# Fv variants against a Bacillaceae transposase/invertase

The target is a transposase/invertase of the TIGR01784 family from Bacillaceae; the sequence shown may be one domain of it.

Target: MLRRKDLLTTTELLEVRKLQNLILGSNSIFKTKRLERRIYEICENAEKRYHEFKGVKNERMDEISRIQDARREGKKEGVKEVVMALRNSGMQLKEISSYTHIDVQELELLLKE

Starting antibody: VH: QVQLQESGPGLVAPSQSLSITCTVSGFSLSRYYMNWVRQPPGKGLEWLGMIGLFDTTKYNSALKSRLSISKDNSKSQVFLKMNSLHTDDTARYYCARADDVLMKYWGQGTTLTVSS VL: DIVLTQSPASLSASVGETVTITCRASGNIDTNLAWYQQKQGKSPQLLVYYASRLEDGVPSRFSGSGSGTQYSLKINSLQPEDFGSYYCQHYHTFPLTFGGGTKLEIK

Backbone model:
């Protein structure tokens, strides 16, 4: 659980630390178990968020590869088509940028018609 | 199959520090409370402390200034450290896995003798 | 801290007898009490939890009872394998504490 701290947002990490301090200060076994359940839920949500992201990346690797091929071949319309498909599947431009190494500004220009 | 095994130095001089390792198999340390319990020769059981699911620790009130419990989930190991040893710390030291808070699985224990 | 006082500290009995061991808590532990058996040279083994529930595999001649601050372990028709030491332990609040133990010896 805590070994996946890299999956937590800053807000989530602060909440986990607050919960850990409450556990340390409590002699109640019932309260301790309740607080641990809350920490578990935070970590589980973060892992779910990561696996959803990783699953989208894996399912879209074919499309990402086609973008790189189209750029290498100078096929600007092919790049635009796949970028739009990734957008329509719910991927943000920031995410497309990180996978394809195309700047967000370039992606924005590509999508202007 | 759940297995727990303690290992330690066996013999230590007074005023030195103790380090005992509990190596586990058959389960993940991240899912269970791990406890340390000791038993002086011919005497009863004394709870020393535990480490919880999220690395939070609880200790025996009389000993907490000298105790430290930690774990390494990747090595499947739990560690007990005790500073400023006295001859009264001579005992058999057990690690135990709690199901919930009930110590259901115990190691065989390792003996520590504190003597000059 | 909750202190558990076991009595008697030692007990001699014959095979076939019925014995009762008591555990008194210094404060209400609300049935959050376990009993452990420790045979000579062995690690403790859980017998009873929530004051009265038998752990799987424990013979029905063992029974636990009690509430509040008063608890007992009863062993009907003692068998040779029942001789050893018995400990109560609470898990109501931290720190966890054990009773002083009861050594059950063959008469």
């Amino acid at each position: 659980m805590l070994r996946r701290k890299d999956l937590l947002t800053t807000t989530e990490l602060l909440e986990v630390r607050k919960l850990q301090n409450l556990i340390l200060g409590s002699n109640s076994i019932f309260k301790t178990k309740r607080l641990e359940r809350r920490i578990y839920e935070i970590c589980e949500n973060a892992e779910k968020r990561y696996h959803e992201f990783k699953g989208v990346k894996n399912e879209r690797m074919d499309e990402i590869s086609r973008i790189q091929d189209a750029r290498r071949e100078g096929k600007k319309e092919g790049v635009k088509e796949v970028v739009m498909a990734l957008r329509n599947s719910g991927m943000q431009l920031k995410e497309i940028s990180s996978y394809t190494h195309i700047d967000v500004q370039e992606l924005e220009l590509l999508l202007k018609e | 199959q759940v297995q727990l095994q303690e290992s330690g130095p066996g013999l230590v001089a007074p005023s030195q520090s103790l380090s005992i390792t509990c190596t586990v198999s058959g389960f993940s340390l991240s899912r269970y409370y791990m406890n340390w319990v000791r038993q002086p020769p011919g005497k009863g059981l004394e709870w020393l402390g535990m480490i919880g699911l999220f690395d939070t620790t609880k200790y025996n009130s009389a000993l907490k200034s000298r105790l430290s419990i930690s774990k390494d989930n990747s090595k499947s190991q739990v560690f007990l450290k005790m500073n400023s040893l006295h001859t009264d710390d001579t005992a058999r030291y057990y690690c135990a896995r709690a199901d919930d808070v009930l110590m259901k699985y115990w190691g065989q224990g390792t003996t520590l003798t504190v003597s000059s | 801290d909750i202190v558990l006082t076991q009595s008697p500290a030692s007990l001699s009995a014959s095979v076939g007898e019925t014995v009762t061991i008591t555990c008194r808590a210094s404060g209400n532990i609300d049935t959050n009490l376990a009993w452990y058996q420790q045979k000579q040279g062995k690690s403790p083994q859980l017998l009873v939890y929530y004051a009265s529930r038998l752990e799987d595999g424990v013979p029905s001649r063992f029974s636990g009872s009690g509430s509040g601050t008063q608890y007992s372990l009863k062993i009907n028709s003692l068998q040779p394998e029942d001789f050893g030491s018995y400990y109560c332990q609470h898990y109501h609040t931290f720190p966890l504490t054990f009773g002083g133990g009861t050594k059950l010896e063959i008469k």

Both the structures and the binding outcomes described here are computed by structure prediction; none has been measured.

## CDR-L3 beside the N27 loop

The first variant carries the swap F94→R in VL. The modelled interaction gets weaker, so the starting antibody remains the parent sequence, meaning the best design so far. (Numbering is sequential along each chain.) F94 sits in CDR-L3, where it packs against target residues N27, I29 and T32 while its backbone hydrogen-bonds with the backbone of N27. With R94 the model finds no placement it trusts, so there are no new contacts to read. The likely problem is the loss of a flat aromatic ring to a long, charged chain, at a spot where the target offers the nonpolar side chain of I29.

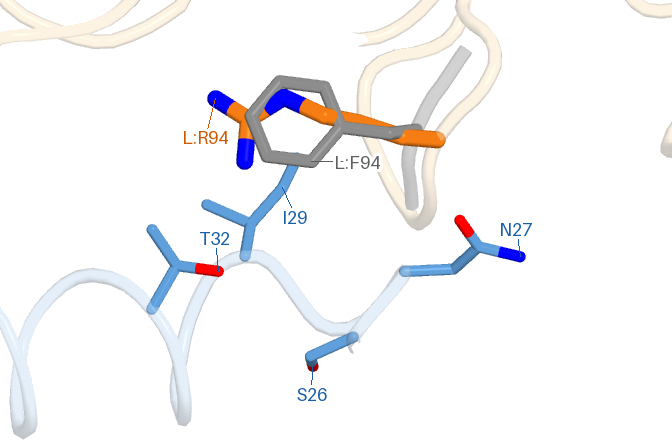
F94→R in VL, with the old side chain in gray, the new one in orange and target residues S26, N27, I29 and T32 in blue. The close-ups each come from a single predicted structure, whose polar contacts are dashed; the text counts only contacts that most of the models share.

The next variant swaps the same residue for a smaller one that is still hydrophobic: F94→V in VL. Again the modelled interaction gets weaker, and the parent sequence does not change. V94 avoids the charge of arginine, yet the model still cannot place the variant with confidence. Taken with the arginine result, this suggests that being nonpolar is not enough here, and that the size or aromatic character of phenylalanine matters.

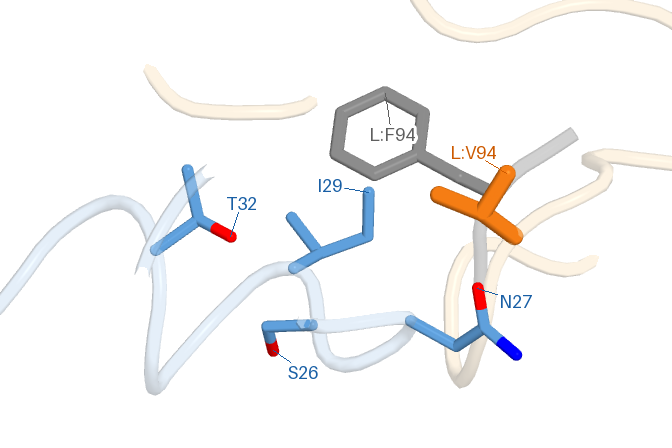
F94→V in VL, shown with target residues S26, N27, I29 and T32.

## CDR-H1 and CDR-H2 near the start of the target chain

In VH, the swap S30→L places a larger, greasy side chain in CDR-H1. The modelled interaction is about as strong as before, and the parent sequence is kept. S30 has no steady contact with the target, and L30 does little more than graze target M1. A hydrophobic side chain probably adds little when it has so little target surface to cover.

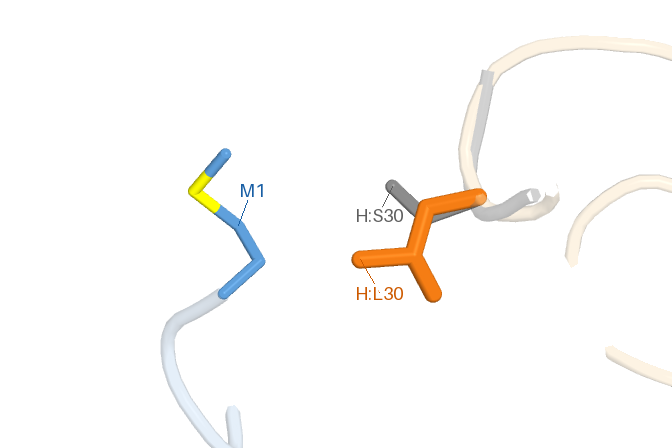
S30→L in VH, shown with target residue M1.

F54→G in VH removes an entire side chain from CDR-H2. The modelled interaction gets weaker, so this variant is dropped too. In the parent sequence, F54 packs against five target residues, M1, L2, E36, I39 and Y40, and its backbone hydrogen-bonds to target Q20. Glycine has no side chain with which to fill that space, which probably accounts for the drop. The model gives no confident placement for the variant, so the fate of the individual contacts is unknown.

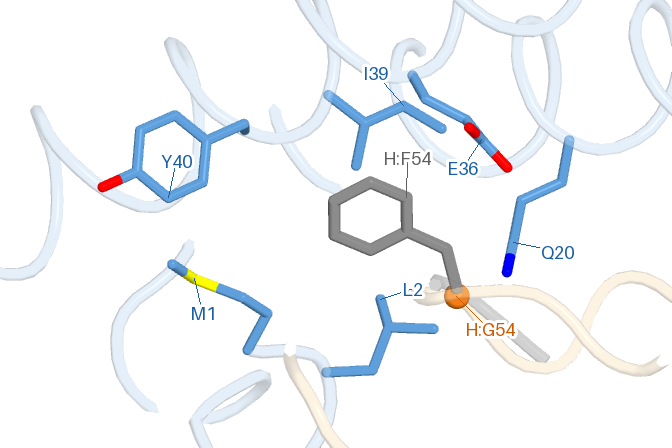
F54→G in VH, with the variant laid onto the earlier design's pose and target residues M1, L2, Q20, E36, I39 and Y40 shown.

## CDR-H3 and CDR-H2 along the T32–E36 stretch

A98→T in VH is a small change in CDR-H3, adding a little bulk and a hydroxyl group. The modelled interaction gets stronger, and this variant becomes the parent sequence. Neither A98 nor T98 has a steady contact with the target, so any benefit must be indirect. What changes is nearby: VH Y33 now packs on target I29 and K33 and hydrogen-bonds to the backbone of K33, while the backbone of VH F54 lets go of target Q20. The contacts do not show how T98 brings this about.

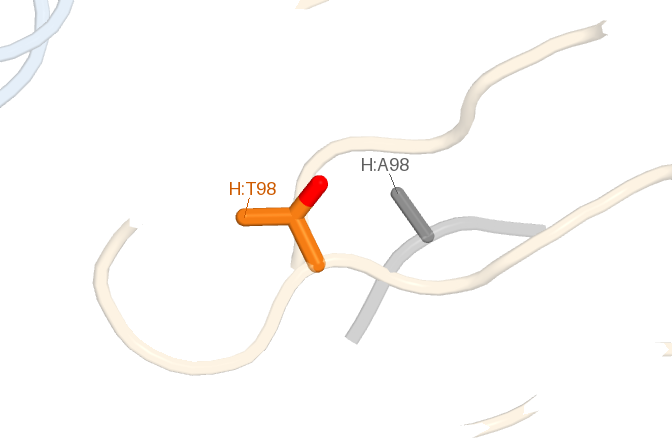
A98→T in VH, where no target residue is close enough to be drawn.

Next comes G52→L in VH, which gives a bare position in CDR-H2 a branched hydrophobic side chain. The modelled interaction gets stronger again, and L52 joins T98 in the parent sequence. G52 only brushes target E36, whereas L52 packs against both T32 and E36. Around it, VH M50 now packs on target I29, the backbone of VH F54 hydrogen-bonds to E36, and the side chain of VH D55 hydrogen-bonds to the backbone of M1. In exchange, VH Y33 loses its hydrogen bond to the K33 backbone and VH F54 no longer packs on M1. The simplest reading is that leucine covers target surface that glycine leaves exposed.

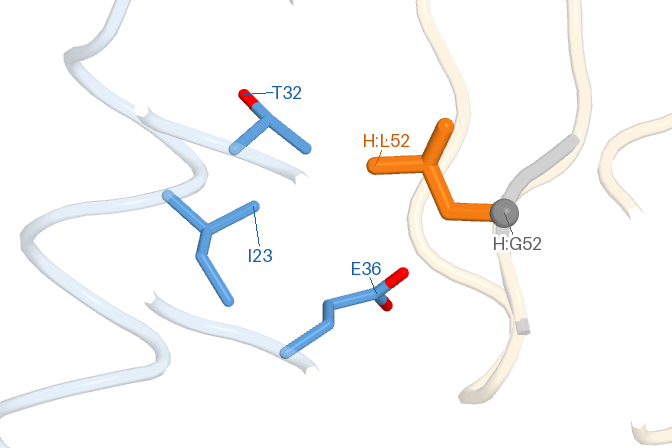
G52→L in VH, with the old binder laid onto the new pose and target residues I23, T32 and E36 shown.

The swap F54→P in VH returns to the phenylalanine of CDR-H2. Here the modelled interaction gets weaker, and the parent sequence stands. F54 packs on target L2, E36, I39 and Y40, and its backbone hydrogen-bonds with M1 and E36; P54 keeps only the packing on L2. Its neighbours suffer as well, since VH L52 stops packing on E36 and VH D55 loses its hydrogen bond to the M1 backbone. A new hydrogen bond from VH Y33 to target T32 does not make up for this in the prediction. Like glycine, proline is probably too small to replace the phenylalanine ring.

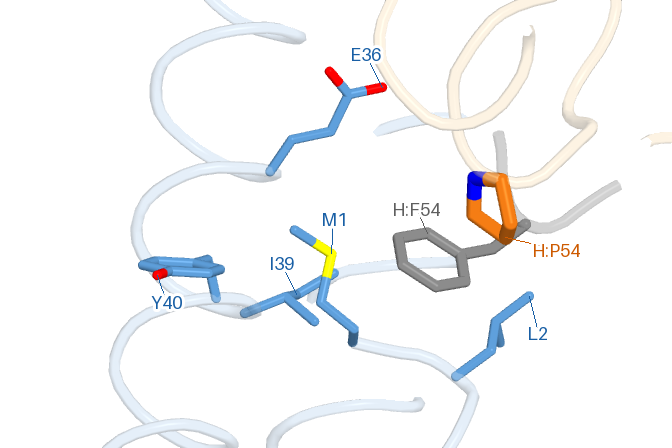
F54→P in VH, shown with target residues M1, L2, E36, I39 and Y40.

## Around N27 and E36

T93→Q in VL lengthens a polar side chain in CDR-L3, right next to F94. The modelled interaction is essentially unchanged, and the parent sequence stays. Both T93 and Q93 pack on target N27, which fits a position that accepts polar side chains of different lengths. Some heavy-chain contacts disappear in this model: M50 with I29, F54 with L2, and D55 with the M1 backbone. Why their loss carries no predicted cost is not clear from the contacts.

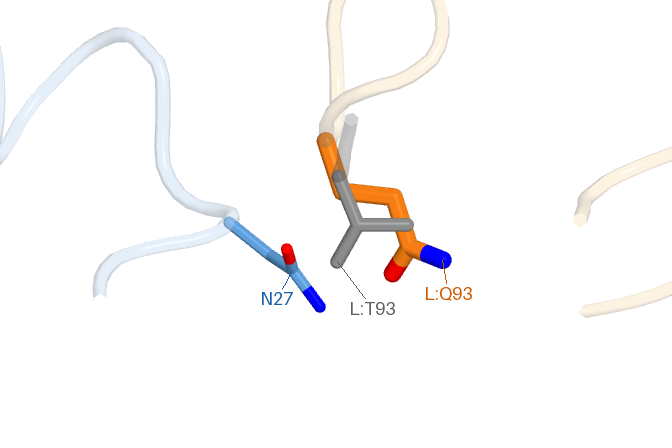
T93→Q in VL, shown with target residue N27.

L53→I in VH exchanges one branched hydrophobic residue of CDR-H2 for another of the same size. The modelled interaction holds level, and L53 is retained. L53 packs on target E36 and also hydrogen-bonds to it through its backbone. I53 gives up the packing but keeps the backbone hydrogen bond, which may be why so little changes.

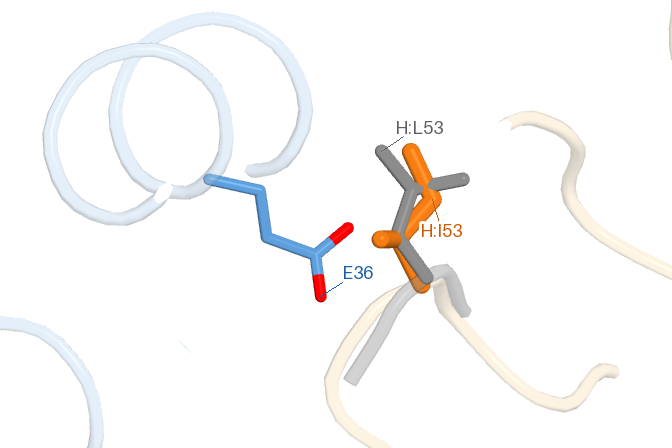
L53→I in VH, shown with target residue E36.

With Y33→E in VH, an acidic side chain replaces an aromatic one in CDR-H1. The modelled interaction gets weaker, and the swap is not kept. Y33 packs on target I29, K33 and E36, and hydrogen-bonds to E36. E33 forms a salt bridge with K33 but also sits close to E36, which carries the same negative charge. VH M50 loses its packing on I29, and VH L52 loses T32 and E36. A few contacts appear elsewhere, including VL L96 on I29, without rescuing the prediction. Repulsion from E36, together with the missing ring, probably outweighs the salt bridge.

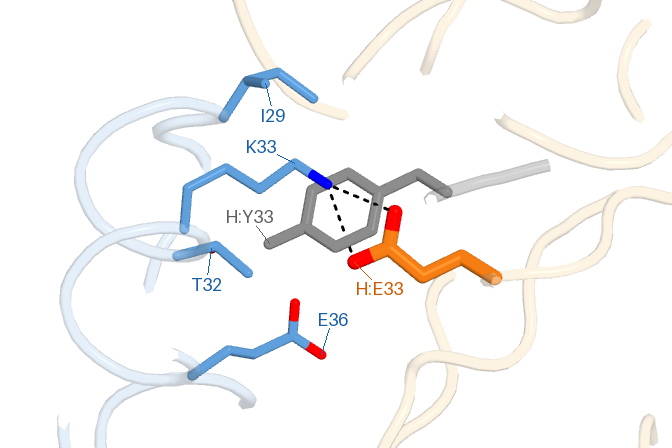
Y33→E in VH, shown with target residues I29, T32, K33 and E36.

## The light-chain loops

L96→F in VL puts an aromatic ring in CDR-L3. The modelled interaction gets stronger, and F96 enters the parent sequence beside T98 and L52. L96 has no steady contact in the parent, while F96 packs on target I29. At the same time, VH Y33 gains hydrogen bonds to T32, at both its side chain and its backbone, and to the backbone of K33. The larger ring probably reaches a nonpolar target residue that leucine does not hold steadily.

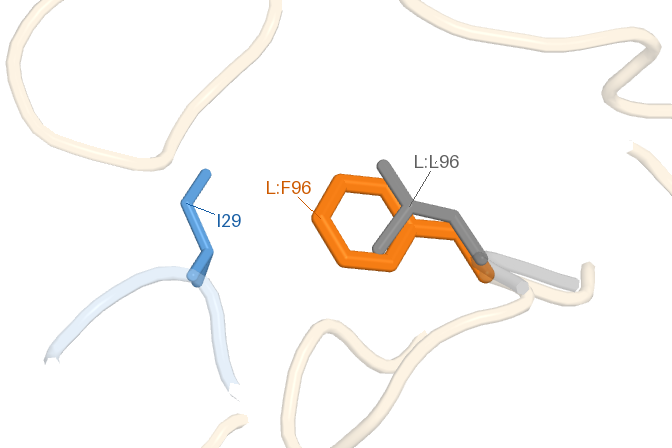
L96→F in VL, shown with target residue I29.

T31→D in VL adds a negative charge to CDR-L1. The modelled interaction is about the same, and the parent sequence is unchanged. Neither T31 nor D31 makes a steady contact with the target, so the new charge probably has little nearby to act on.

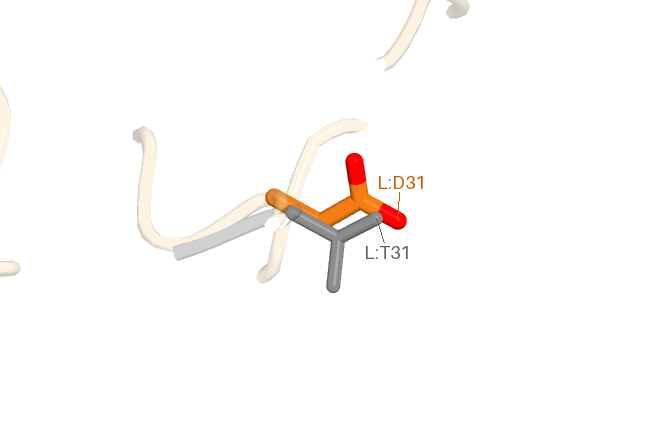
T31→D in VL, where no target residue is close enough to be drawn.

F94→G in VL strips the side chain from the CDR-L3 phenylalanine. The modelled interaction gets much weaker, and F94 stays. This time the pose can be read. G94 keeps the backbone-to-backbone hydrogen bond with target N27 but loses all the packing on N27, S28 and I29. VH Y33 also loses its hydrogen bonds to T32 and to the K33 backbone, while VH D55 gains packing on M1. Since the backbone bond survives, the missing ring is the likelier source of the damage.

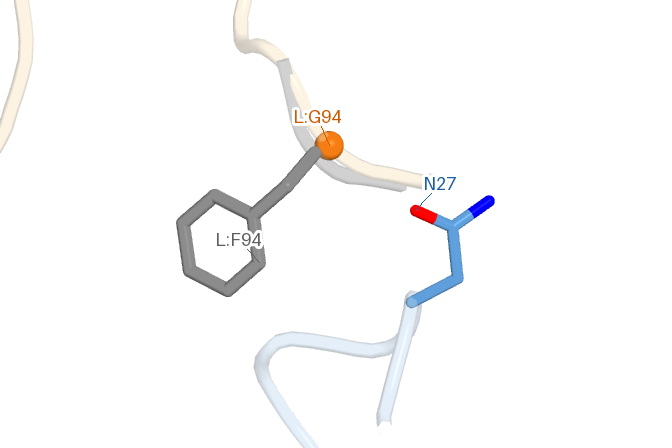
F94→G in VL, with the old binder laid onto the new pose and target residue N27 shown.

## CDR-H2 and CDR-H3 against the helix

L53→V in VH trims the CDR-H2 leucine to a shorter side chain. The modelled interaction stays about the same, and the parent sequence is kept. As with isoleucine, the packing on target E36 goes while the backbone hydrogen bond to E36 remains. The prediction therefore seems to depend little on the side chain here, at least among these hydrophobic residues.

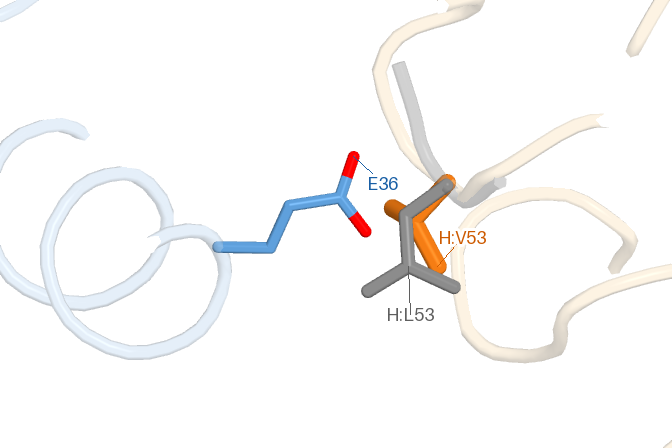
L53→V in VH, shown with target residue E36.

V101→L in VH makes a CDR-H3 side chain slightly larger. The modelled interaction gets much weaker, and V101 is retained. V101 packs on target I29, F30 and K33, but L101 keeps only I29. VH Y33 loses its packing on I29 and its hydrogen bonds to T32. New contacts, such as VH K58 packing on I23 and VL T93 hydrogen-bonding to the N27 backbone, do not compensate. The extra length probably fits poorly in a space that suits valine.

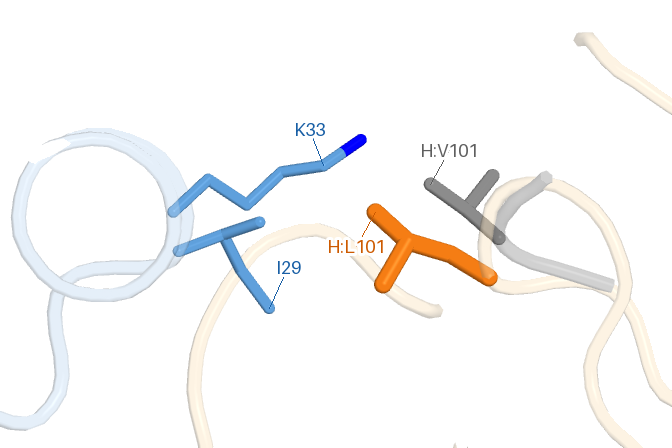
V101→L in VH, with the old binder laid onto the new pose and target residues I29 and K33 shown.

## The best design

The best design carries A98→T and G52→L in VH and L96→F in VL. Its modelled interaction is much stronger than that of the starting antibody, though the predicted interface itself is only moderately confident.

Best design: VH: QVQLQESGPGLVAPSQSLSITCTVSGFSLSRYYMNWVRQPPGKGLEWLGMILLFDTTKYNSALKSRLSISKDNSKSQVFLKMNSLHTDDTARYYCARTDDVLMKYWGQGTTLTVSS VL: DIVLTQSPASLSASVGETVTITCRASGNIDTNLAWYQQKQGKSPQLLVYYASRLEDGVPSRFSGSGSGTQYSLKINSLQPEDFGSYYCQHYHTFPFTFGGGTKLEIK

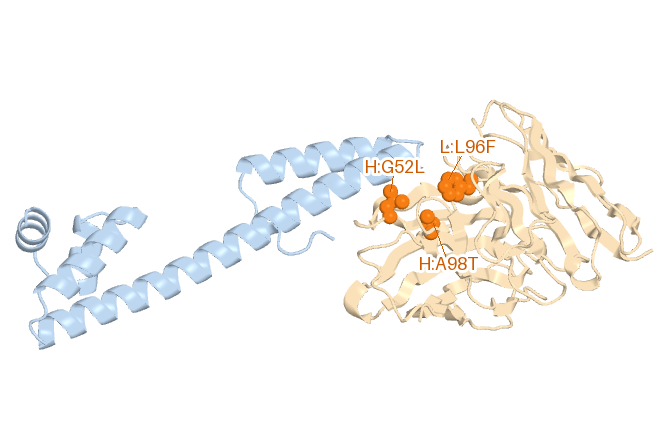
The whole complex, with the target in pale blue, the binder in pale orange and the side chains that differ from the start as orange spheres.

## What this target wants from a binder

The predictions favor aromatic side chains at three well-tested places. VL F94 should stay: arginine, valine and glycine all weaken the modelled interaction. VH F54 should stay too, since neither glycine nor proline replaces its packing around target L2, E36, I39 and Y40. VH Y33 combines packing with hydrogen bonds across I29, T32, K33 and E36. Glutamate is the only alternative tried there, so other aromatic residues remain an open question.

Hydrophobic side chains of the right size are favored around this core. Leucine at VH 52 covers T32 and E36, phenylalanine at VL 96 reaches I29, and valine at VH 101 fits where leucine does not. Threonine at VH 98 also helps in the prediction, but for no visible reason.

Other positions are more forgiving. VH L53 can become isoleucine or valine, and VL T93 can become glutamine, with little predicted change. VH S30 and VL T31 have no steady contact, and the single swap tried at each gains nothing. VH T56, D55, K58 and D100 make contacts in the model but were never varied, so their importance is untested.

The main things to avoid are an acidic side chain facing target E36, small replacements for the key phenylalanines, and added bulk at VH V101.